Mutations at the interface of a nanobody with a putative Thermococcus ATPase

The site on this putative ATPase from an unclassified Thermococcus posed a problem of mixed chemistry. Its helices displayed aromatic and aliphatic side chains among glutamates, lysines and arginine, so a binder had to cover nonpolar surface while leaving nearby charges paired or solvated. All structures and effects on binding described here were computed, and none was tested experimentally.

Target sequence: MDRAVSILDGILGWLVLFGVKYLETKDFEKAMEATLNVAKGLLFGDLGELERRSRRYTEILRAIALGYSRWGLIRDYLAVKGMKTPEPRLYELLKNLKKRGWVEEENREYRLADPVVKLILRGS

Starting nanobody (VHH): QVQLQESGGGLVQPGGSLRLSCAASGRIFDFDLPSWFRQAPGKEREFVAVAFWLVGGAFYADSVQGRFTVSRDDAKNTVYLQMNSLKPEDTAVYYCAIYRVEGLRLSGSYWGQGTQVTVSS

This is the structural model for those sequences.
Amino acid sequence: MDRAVSILDGILGWLVLFGVKYLETKDFEKAMEATLNVAKGLLFGDLGELERRSRRYTEILRAIALGYSRWGLIRDYLAVKGMKTPEPRLYELLKNLKKRGWVEEENREYRLADPVVKLILRGS
Amino acid sequence: QVQLQESGGGLVQPGGSLRLSCAASGRIFDFDLPSWFRQAPGKEREFVAVAFWLVGGAFYADSVQGRFTVSRDDAKNTVYLQMNSLKPEDTAVYYCAIYRVEGLRLSGSYWGQGTQVTVSS
Repeated sequence: MDRAVSILDGILGWLVLFGVKYLETKDFEKAMEATLNVAKGLLFGDLGELERRSRRYTEILRAIALGYSRWGLIRDYLAVKGMKTPEPRLYELLKNLKKRGWVEEENREYRLADPVVKLILRGS
Repeated sequence: QVQLQESGGGLVQPGGSLRLSCAASGRIFDFDLPSWFRQAPGKEREFVAVAFWLVGGAFYADSVQGRFTVSRDDAKNTVYLQMNSLKPEDTAVYYCAIYRVEGLRLSGSYWGQGTQVTVSS
């Protein structure tokens, strides 16, 4: 499942969504709550589809959201969660997450591409 | 808790500029929404601008779009509102606010005491 192609991604998505809600209501708090509710619904849908493919996908994203940003830390996080993952499989899971736009890699560190996903996963 | 203090208001002629500062005490989180509001005499408080710092960018009310700019200095824990091409209609008490977001919901807000901006010849 491709991340964020169907949901808010970066500056333009948030600005457009909030702008539409603000023009409809002319009320900052109502517009912002509506914006956050739409974002929540879209991201939970995308995360749900990803989890149906493998629970390991969502746990990898959660590990990264919690600050476990390097390969070994992600591997150890999964093992602690009862999801010990052979190295070749972990490689393919991370490769797929990168290809589908869920994570980015720089200097052997992974980060979530969408900071809103980080907020959701840390808050659970 | 976060305490906010605005400064930089004053009297300015039409067409002039002012920069408002909002100094924060306490932690501002990545998904907090720094914002500016204003209240003219006899009117209700109205939205001016909000910053989406985590994803970048800001949204402005139509009446100030293109004239006002929000920025910040993380080292000073301070948010700014640069106001250019000021008009008499911009006369108001300006308030800085921080809206806190938790679990993709607004969980609260923090407000300063306001600073007066007067645009008059």

Residues were numbered sequentially along each chain, not by an antibody scheme. In the starting model, the binder's CDR2 and framework residues Phe37 and Phe47 covered a patch around target Trp14, Phe18, Tyr22 and Phe28. CDR3 ran along the target from Glu29 to Lys40, and CDR1 reached target Trp14, Met32, Leu36 and Leu119. Each candidate was made from, and compared with, the best design so far, called the template.

G56R with L104K was predicted to be strongly deleterious. Binder Gly56 had only grazed target Ile11, while Leu104 had rested against target Lys40, Val116 and Ile120. The candidate could not be placed reliably. A lysine beside target Lys40 and nonpolar side chains was a plausible cause, although the new arginine may have contributed.

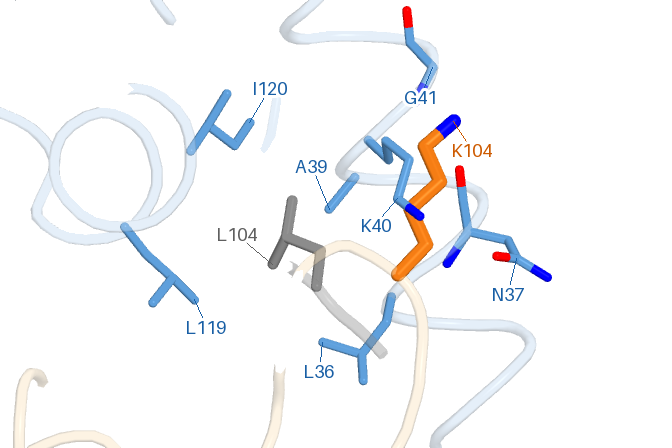
L104K, overlaid on the template's pose near target Leu36, Lys40 and Ile120, with the old side chain gray, the new one orange and target residues blue. Dashes in these pictures mark polar contacts in a single prediction; the description keeps to bonds found in a majority of the models.

V55L with G56M was predicted to be neutral, and the template was retained. Binder position 55 lost its contact with target Trp14, while Met56 lay against target Ile11, which glycine had scarcely reached. The loss and gain may have offset each other.

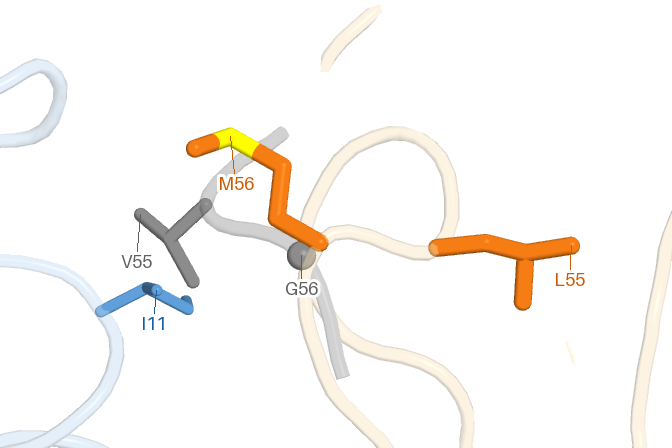
V55L and G56M near target Ile11, with the template overlaid on the candidate's pose.

Combining L54T and L106P was computed to be highly unfavorable, and no dependable binding mode emerged. Binder Leu54 had contacted target Pro115, and Leu106 had covered target Glu29, Met32, Glu33 and Leu36, with a backbone hydrogen bond to Glu33. Proline restricts the backbone and lacks an amide hydrogen, so it may have disrupted that arrangement, but its effect was not separated from threonine's.

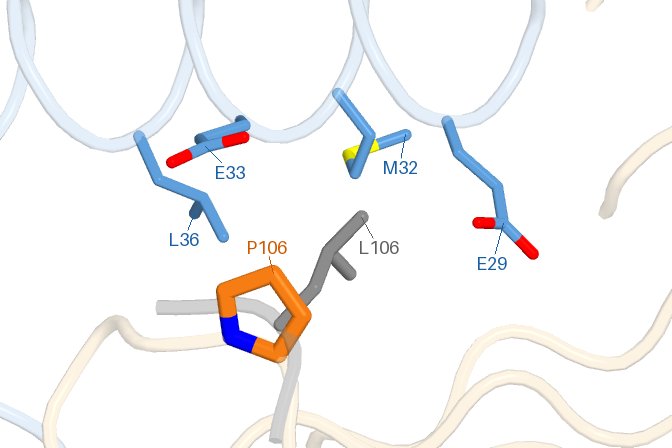
L106P beside target Glu29, Met32, Glu33 and Leu36.

The candidate carrying V55I and L104F was predicted to be neutral and was not adopted. Binder Ile55 preserved the contact with target Trp14. Phe104 kept target Lys40 and Ile120, exchanging Val116 for Leu36, Ala39 and Leu43. This region apparently had room for a ring, though the pair brought no net gain.

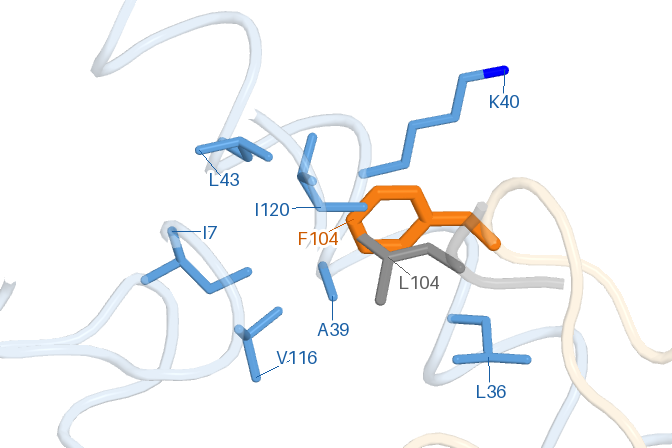
L104F among target Leu36, Ala39, Lys40, Leu43 and Ile120.

A58E with Y99L was computed to be strongly unfavorable. Binder Tyr99 had lain against target Phe28 and hydrogen-bonded to Glu29, while Ala58 had brushed target Leu15. The new complex was too uncertain to interpret, but leucine could not supply tyrosine's hydroxyl, and glutamate may have brought a charge too near nonpolar surface.

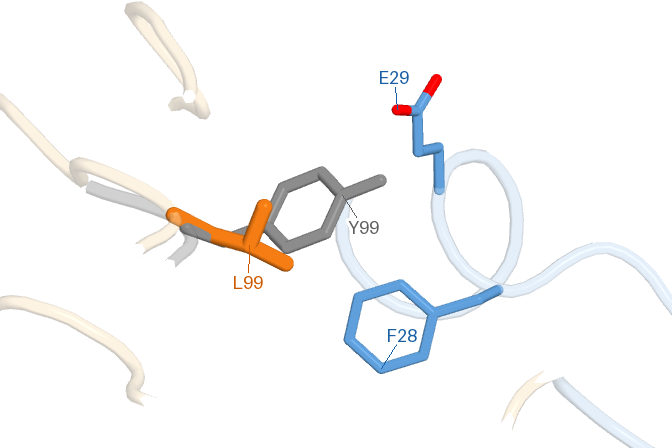
Y99L next to target Phe28 and Glu29.

L33Y with L54S was predicted to be deleterious. The original leucines had contacted target Met32 and Pro115, respectively, and their replacements could not be located with confidence. Tyrosine may have crowded the methionine, or serine may have offered too little nonpolar surface to the proline.

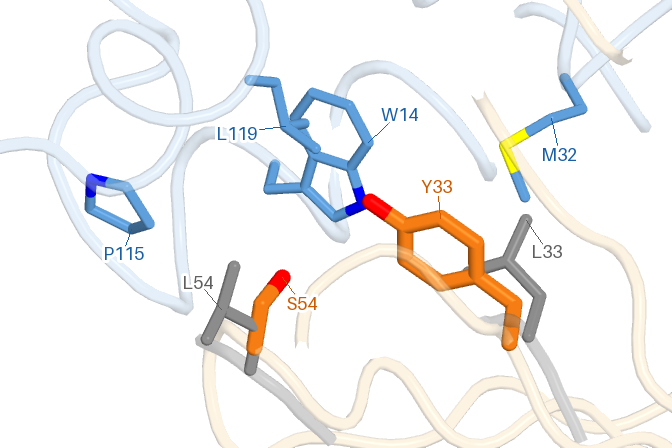
L33Y and L54S with target Trp14, Met32, Pro115 and Leu119.

Pairing V101I with L106K was computed to be highly unfavorable and left the binder's orientation unresolved. Binder Val101 had touched target Leu36, and Leu106 had spanned the helix around target Met32 and Glu33. Lysine might seem suited to the nearby glutamates, but it may have replaced leucine's nonpolar contacts poorly. Neither mutation was tested alone.

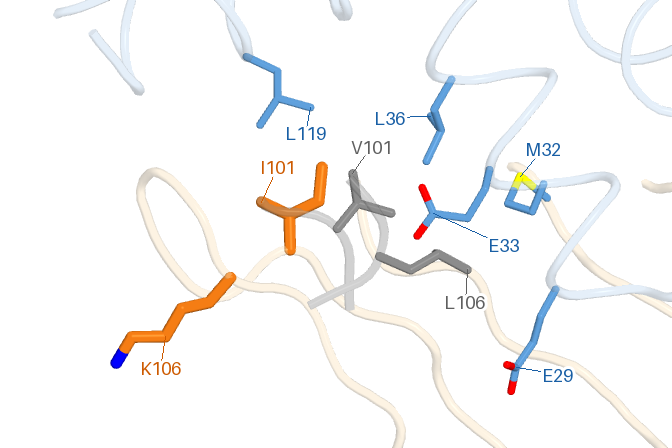
V101I and L106K, overlaid on the template's pose near target Glu29, Met32, Glu33 and Leu36.

Y99V with G103D was predicted to be strongly deleterious, with no trustworthy model of the complex. Valine removed the ring and hydroxyl that had faced target Phe28 and Glu29. Binder Gly103 had made a backbone hydrogen bond to target Lys40, and aspartate, despite its complementary charge, may have disfavored a loop shape available to glycine.

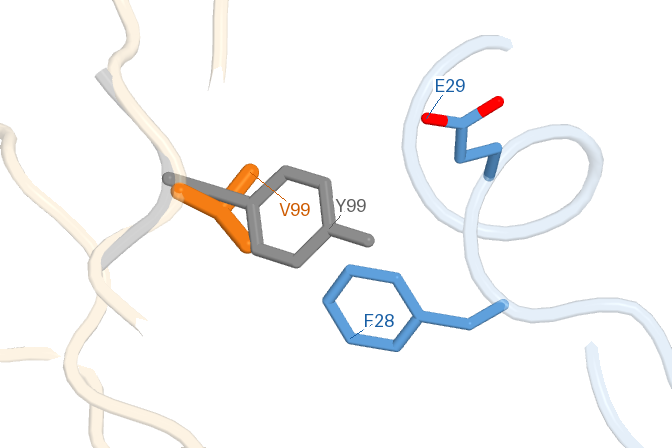
Y99V beside target Phe28 and Glu29.

Together, F31W and L104M were predicted to be neutral, so the starting design remained the template. Binder Trp31 kept target Leu119 but lost Trp14 and Leu36. Met104 retained leucine's partners and added target Leu36, Ala39 and Leu119. Binder Val55 and Phe59 also gained target Ile11 and Leu15, respectively. Broader contact thus did not ensure a better prediction.

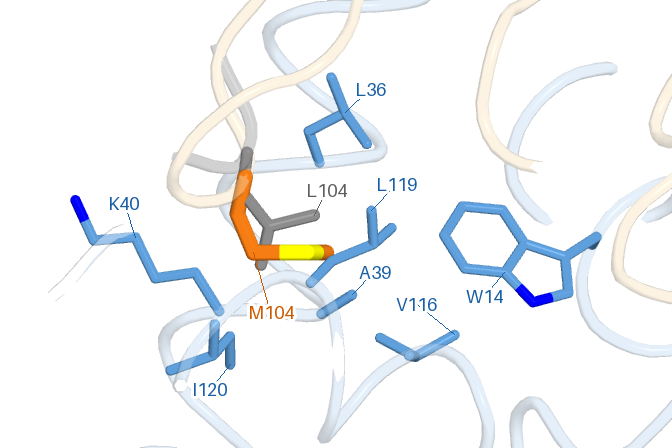
L104M among target Leu36, Ala39, Lys40, Val116, Leu119 and Ile120.

F31Q with F52W was computed to be favorable, and this candidate became the template. Binder Phe52 had contacted target Leu15, Phe18 and Met32, whereas the larger Trp52 exchanged Phe18 for Trp14 and Thr35. Binder Gln31 gave up target Trp14 and Leu36, kept Leu119 and hydrogen-bonded to Arg122, which also formed a salt bridge with binder Asp30. Binder Leu54 and Val101 gained target Leu119, while binder Val101 and Leu106 lost target Leu36. Tryptophan may have taken over nonpolar coverage as glutamine engaged the charged edge, but the benefit could be assigned only to the pair.

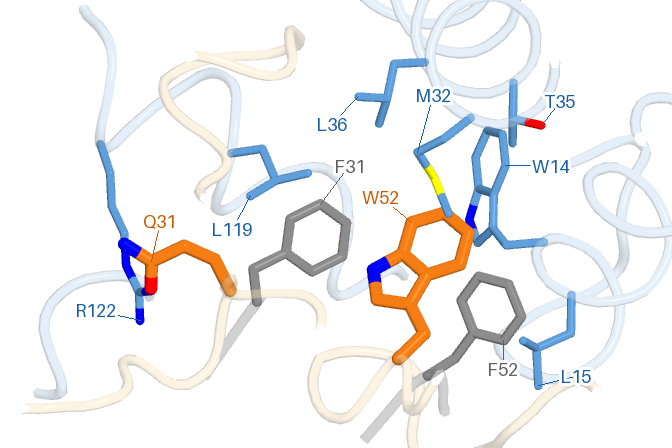
F52W and F31Q with target Trp14, Leu15, Met32, Thr35, Leu119 and Arg122.

On this template, F59M with R105A was predicted to be strongly deleterious. Binder Phe59 had covered target Phe18, Gly19 and Tyr22, whereas Arg105 had only skimmed target Glu33 and Leu36. No reliable placement was found. A flat ring may have fitted over the glycine better than flexible methionine, although a role for the arginine could not be excluded.

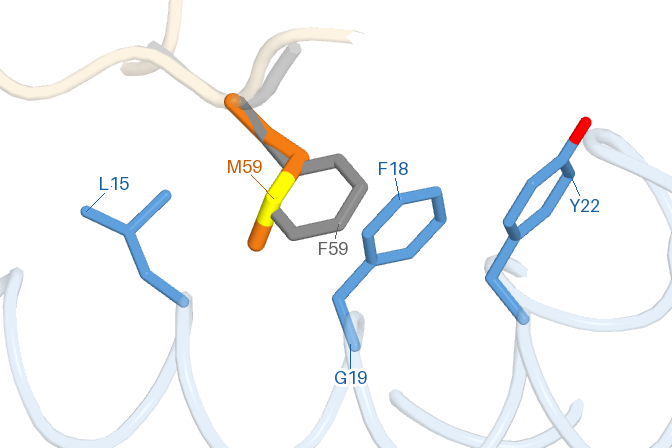
F59M near target Leu15, Phe18, Gly19 and Tyr22.

D30P with F59E was computed to be highly unfavorable, and the binding geometry was uncertain. Proline removed the carboxylate that had paired with target Arg122, and glutamate put a charge where a ring had met target Phe18 and Tyr22. Either change could have accounted for the result.

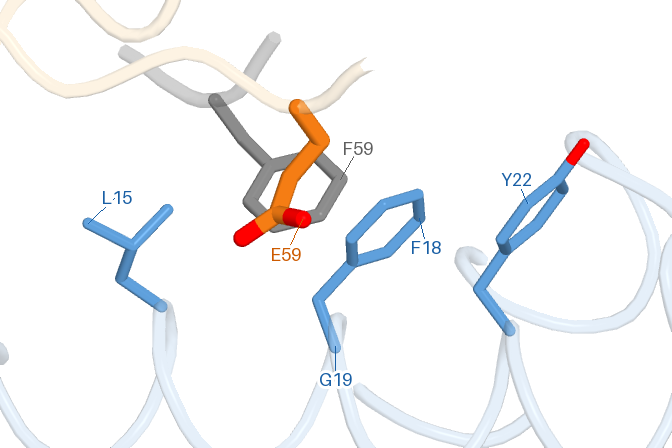
F59E near target Leu15, Phe18, Gly19 and Tyr22.

F29S with V101I was predicted to be beneficial, and both mutations entered the template. Binder position 29 made no persistent target contact before or after, so contacts did not explain any contribution from serine. Ile101 kept target Leu119 and reached Leu36, plausibly through its extra carbon, and binder Asp30 gained a salt bridge to target Lys118. V101I had earlier fared badly alongside L106K, which suggested that the lysine or the different template had mattered there.

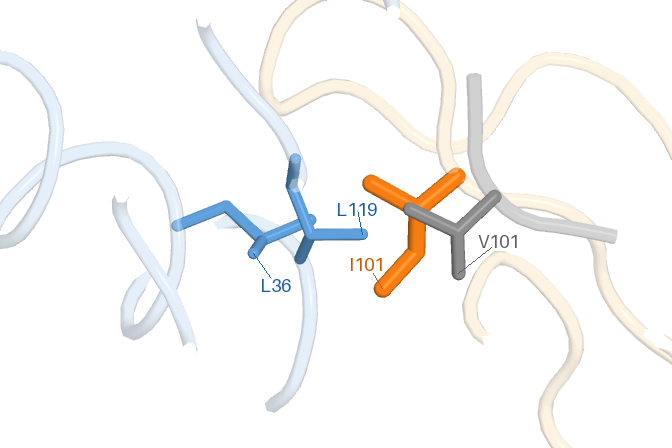
V101I beside target Leu36 and Leu119.

The combination of G57S and Y99H was computed to be strongly unfavorable. Binder Ser57, like glycine, made only glancing contact with target Leu15. His99 stayed against target Phe28 but lost Glu29, including the hydrogen bond, perhaps because its shorter side chain could not reach. Elsewhere, binder Asp30 lost its salt bridges, and Trp52 traded target Met32 for Val116 and Leu119, suggesting a wider shift of the interface.

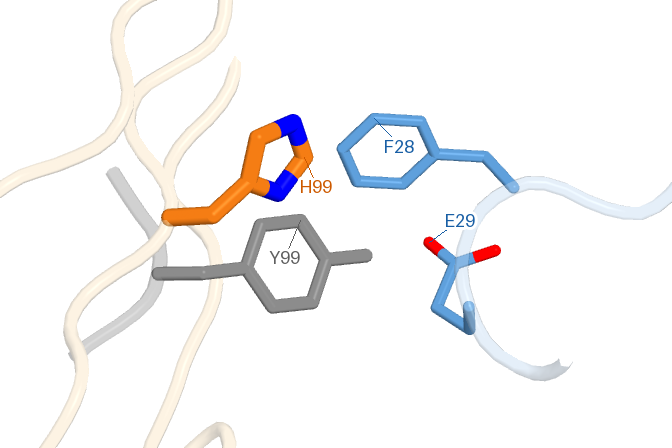
Y99H next to target Phe28 and Glu29.

L54W with L104Q was predicted to be severely deleterious and gave no well-defined complex. Binder Leu54 had contacted target Pro115 and Leu119, while Leu104 had nestled among target Ala39, Lys40, Phe44, Leu119 and Ile120. Burying a polar amide there was probably costly, and tryptophan may have been too bulky at position 54.

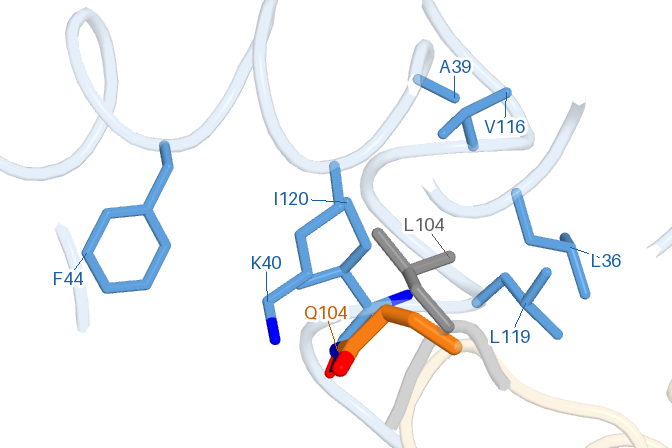
L104Q among target Ala39, Lys40, Phe44, Leu119 and Ile120.

L54I with V55P was computed to be highly unfavorable. Binder Ile54 met target Ile11 instead of Pro115 and Leu119, and Pro55 lost target Trp14. Binder Trp52 exchanged target Thr35 and Leu36 for Phe18, which binder Val50 no longer touched. New contacts from binder Gln31 to target Arg122 and binder Trp53 to target Leu119 did not compensate. A beta-branched residue followed by proline may have reshaped CDR2.

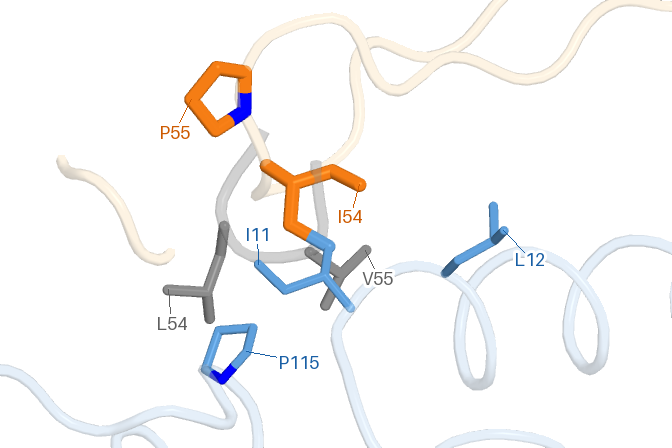
L54I and V55P near target Ile11, Leu12 and Pro115, with the template overlaid on the candidate's pose.

The best design overall carried F29S, F31Q, F52W and V101I. It was computed to be far more favorable than the starting nanobody, although its interface was predicted with only moderate confidence.

Final sequence: QVQLQESGGGLVQPGGSLRLSCAASGRISDQDLPSWFRQAPGKEREFVAVAWWLVGGAFYADSVQGRFTVSRDDAKNTVYLQMNSLKPEDTAVYYCAIYRIEGLRLSGSYWGQGTQVTVSS

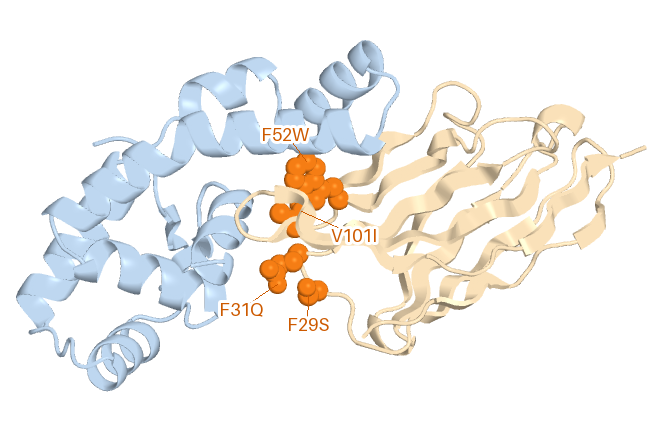
The whole final complex, with the target pale blue, the binder pale orange and side chains that differ from the start as orange spheres.

The predictions favored a binder with an aromatic center, aliphatic flanks and polar partners for the target's peripheral charges, although paired mutations left each positional preference an inference. The center comprised binder Trp52 against target Trp14, Leu15 and Met32, binder Phe59 over target Phe18, Gly19 and Tyr22, and binder Tyr99, which offered a ring to target Phe28 and a hydrogen bond to Glu29. Binder Phe37, Phe47 and Val50 also contacted target Phe28 but were never varied. On the flanks, the favored binder residues were Leu54 by target Pro115, Ile101 between target Leu36 and Leu119, Leu106 along target Met32 and Glu33, and a sizeable nonpolar residue at 104, where leucine, phenylalanine and methionine appeared acceptable. At the edge, binder Asp30 paired with target Lys118 and Arg122, next to the binder's polar Gln31. The predictions disfavored candidates that replaced binder Tyr99, Phe59 or Leu54, put lysine or glutamine at 104 or lysine at 106, or introduced proline at 30, 55 or 106.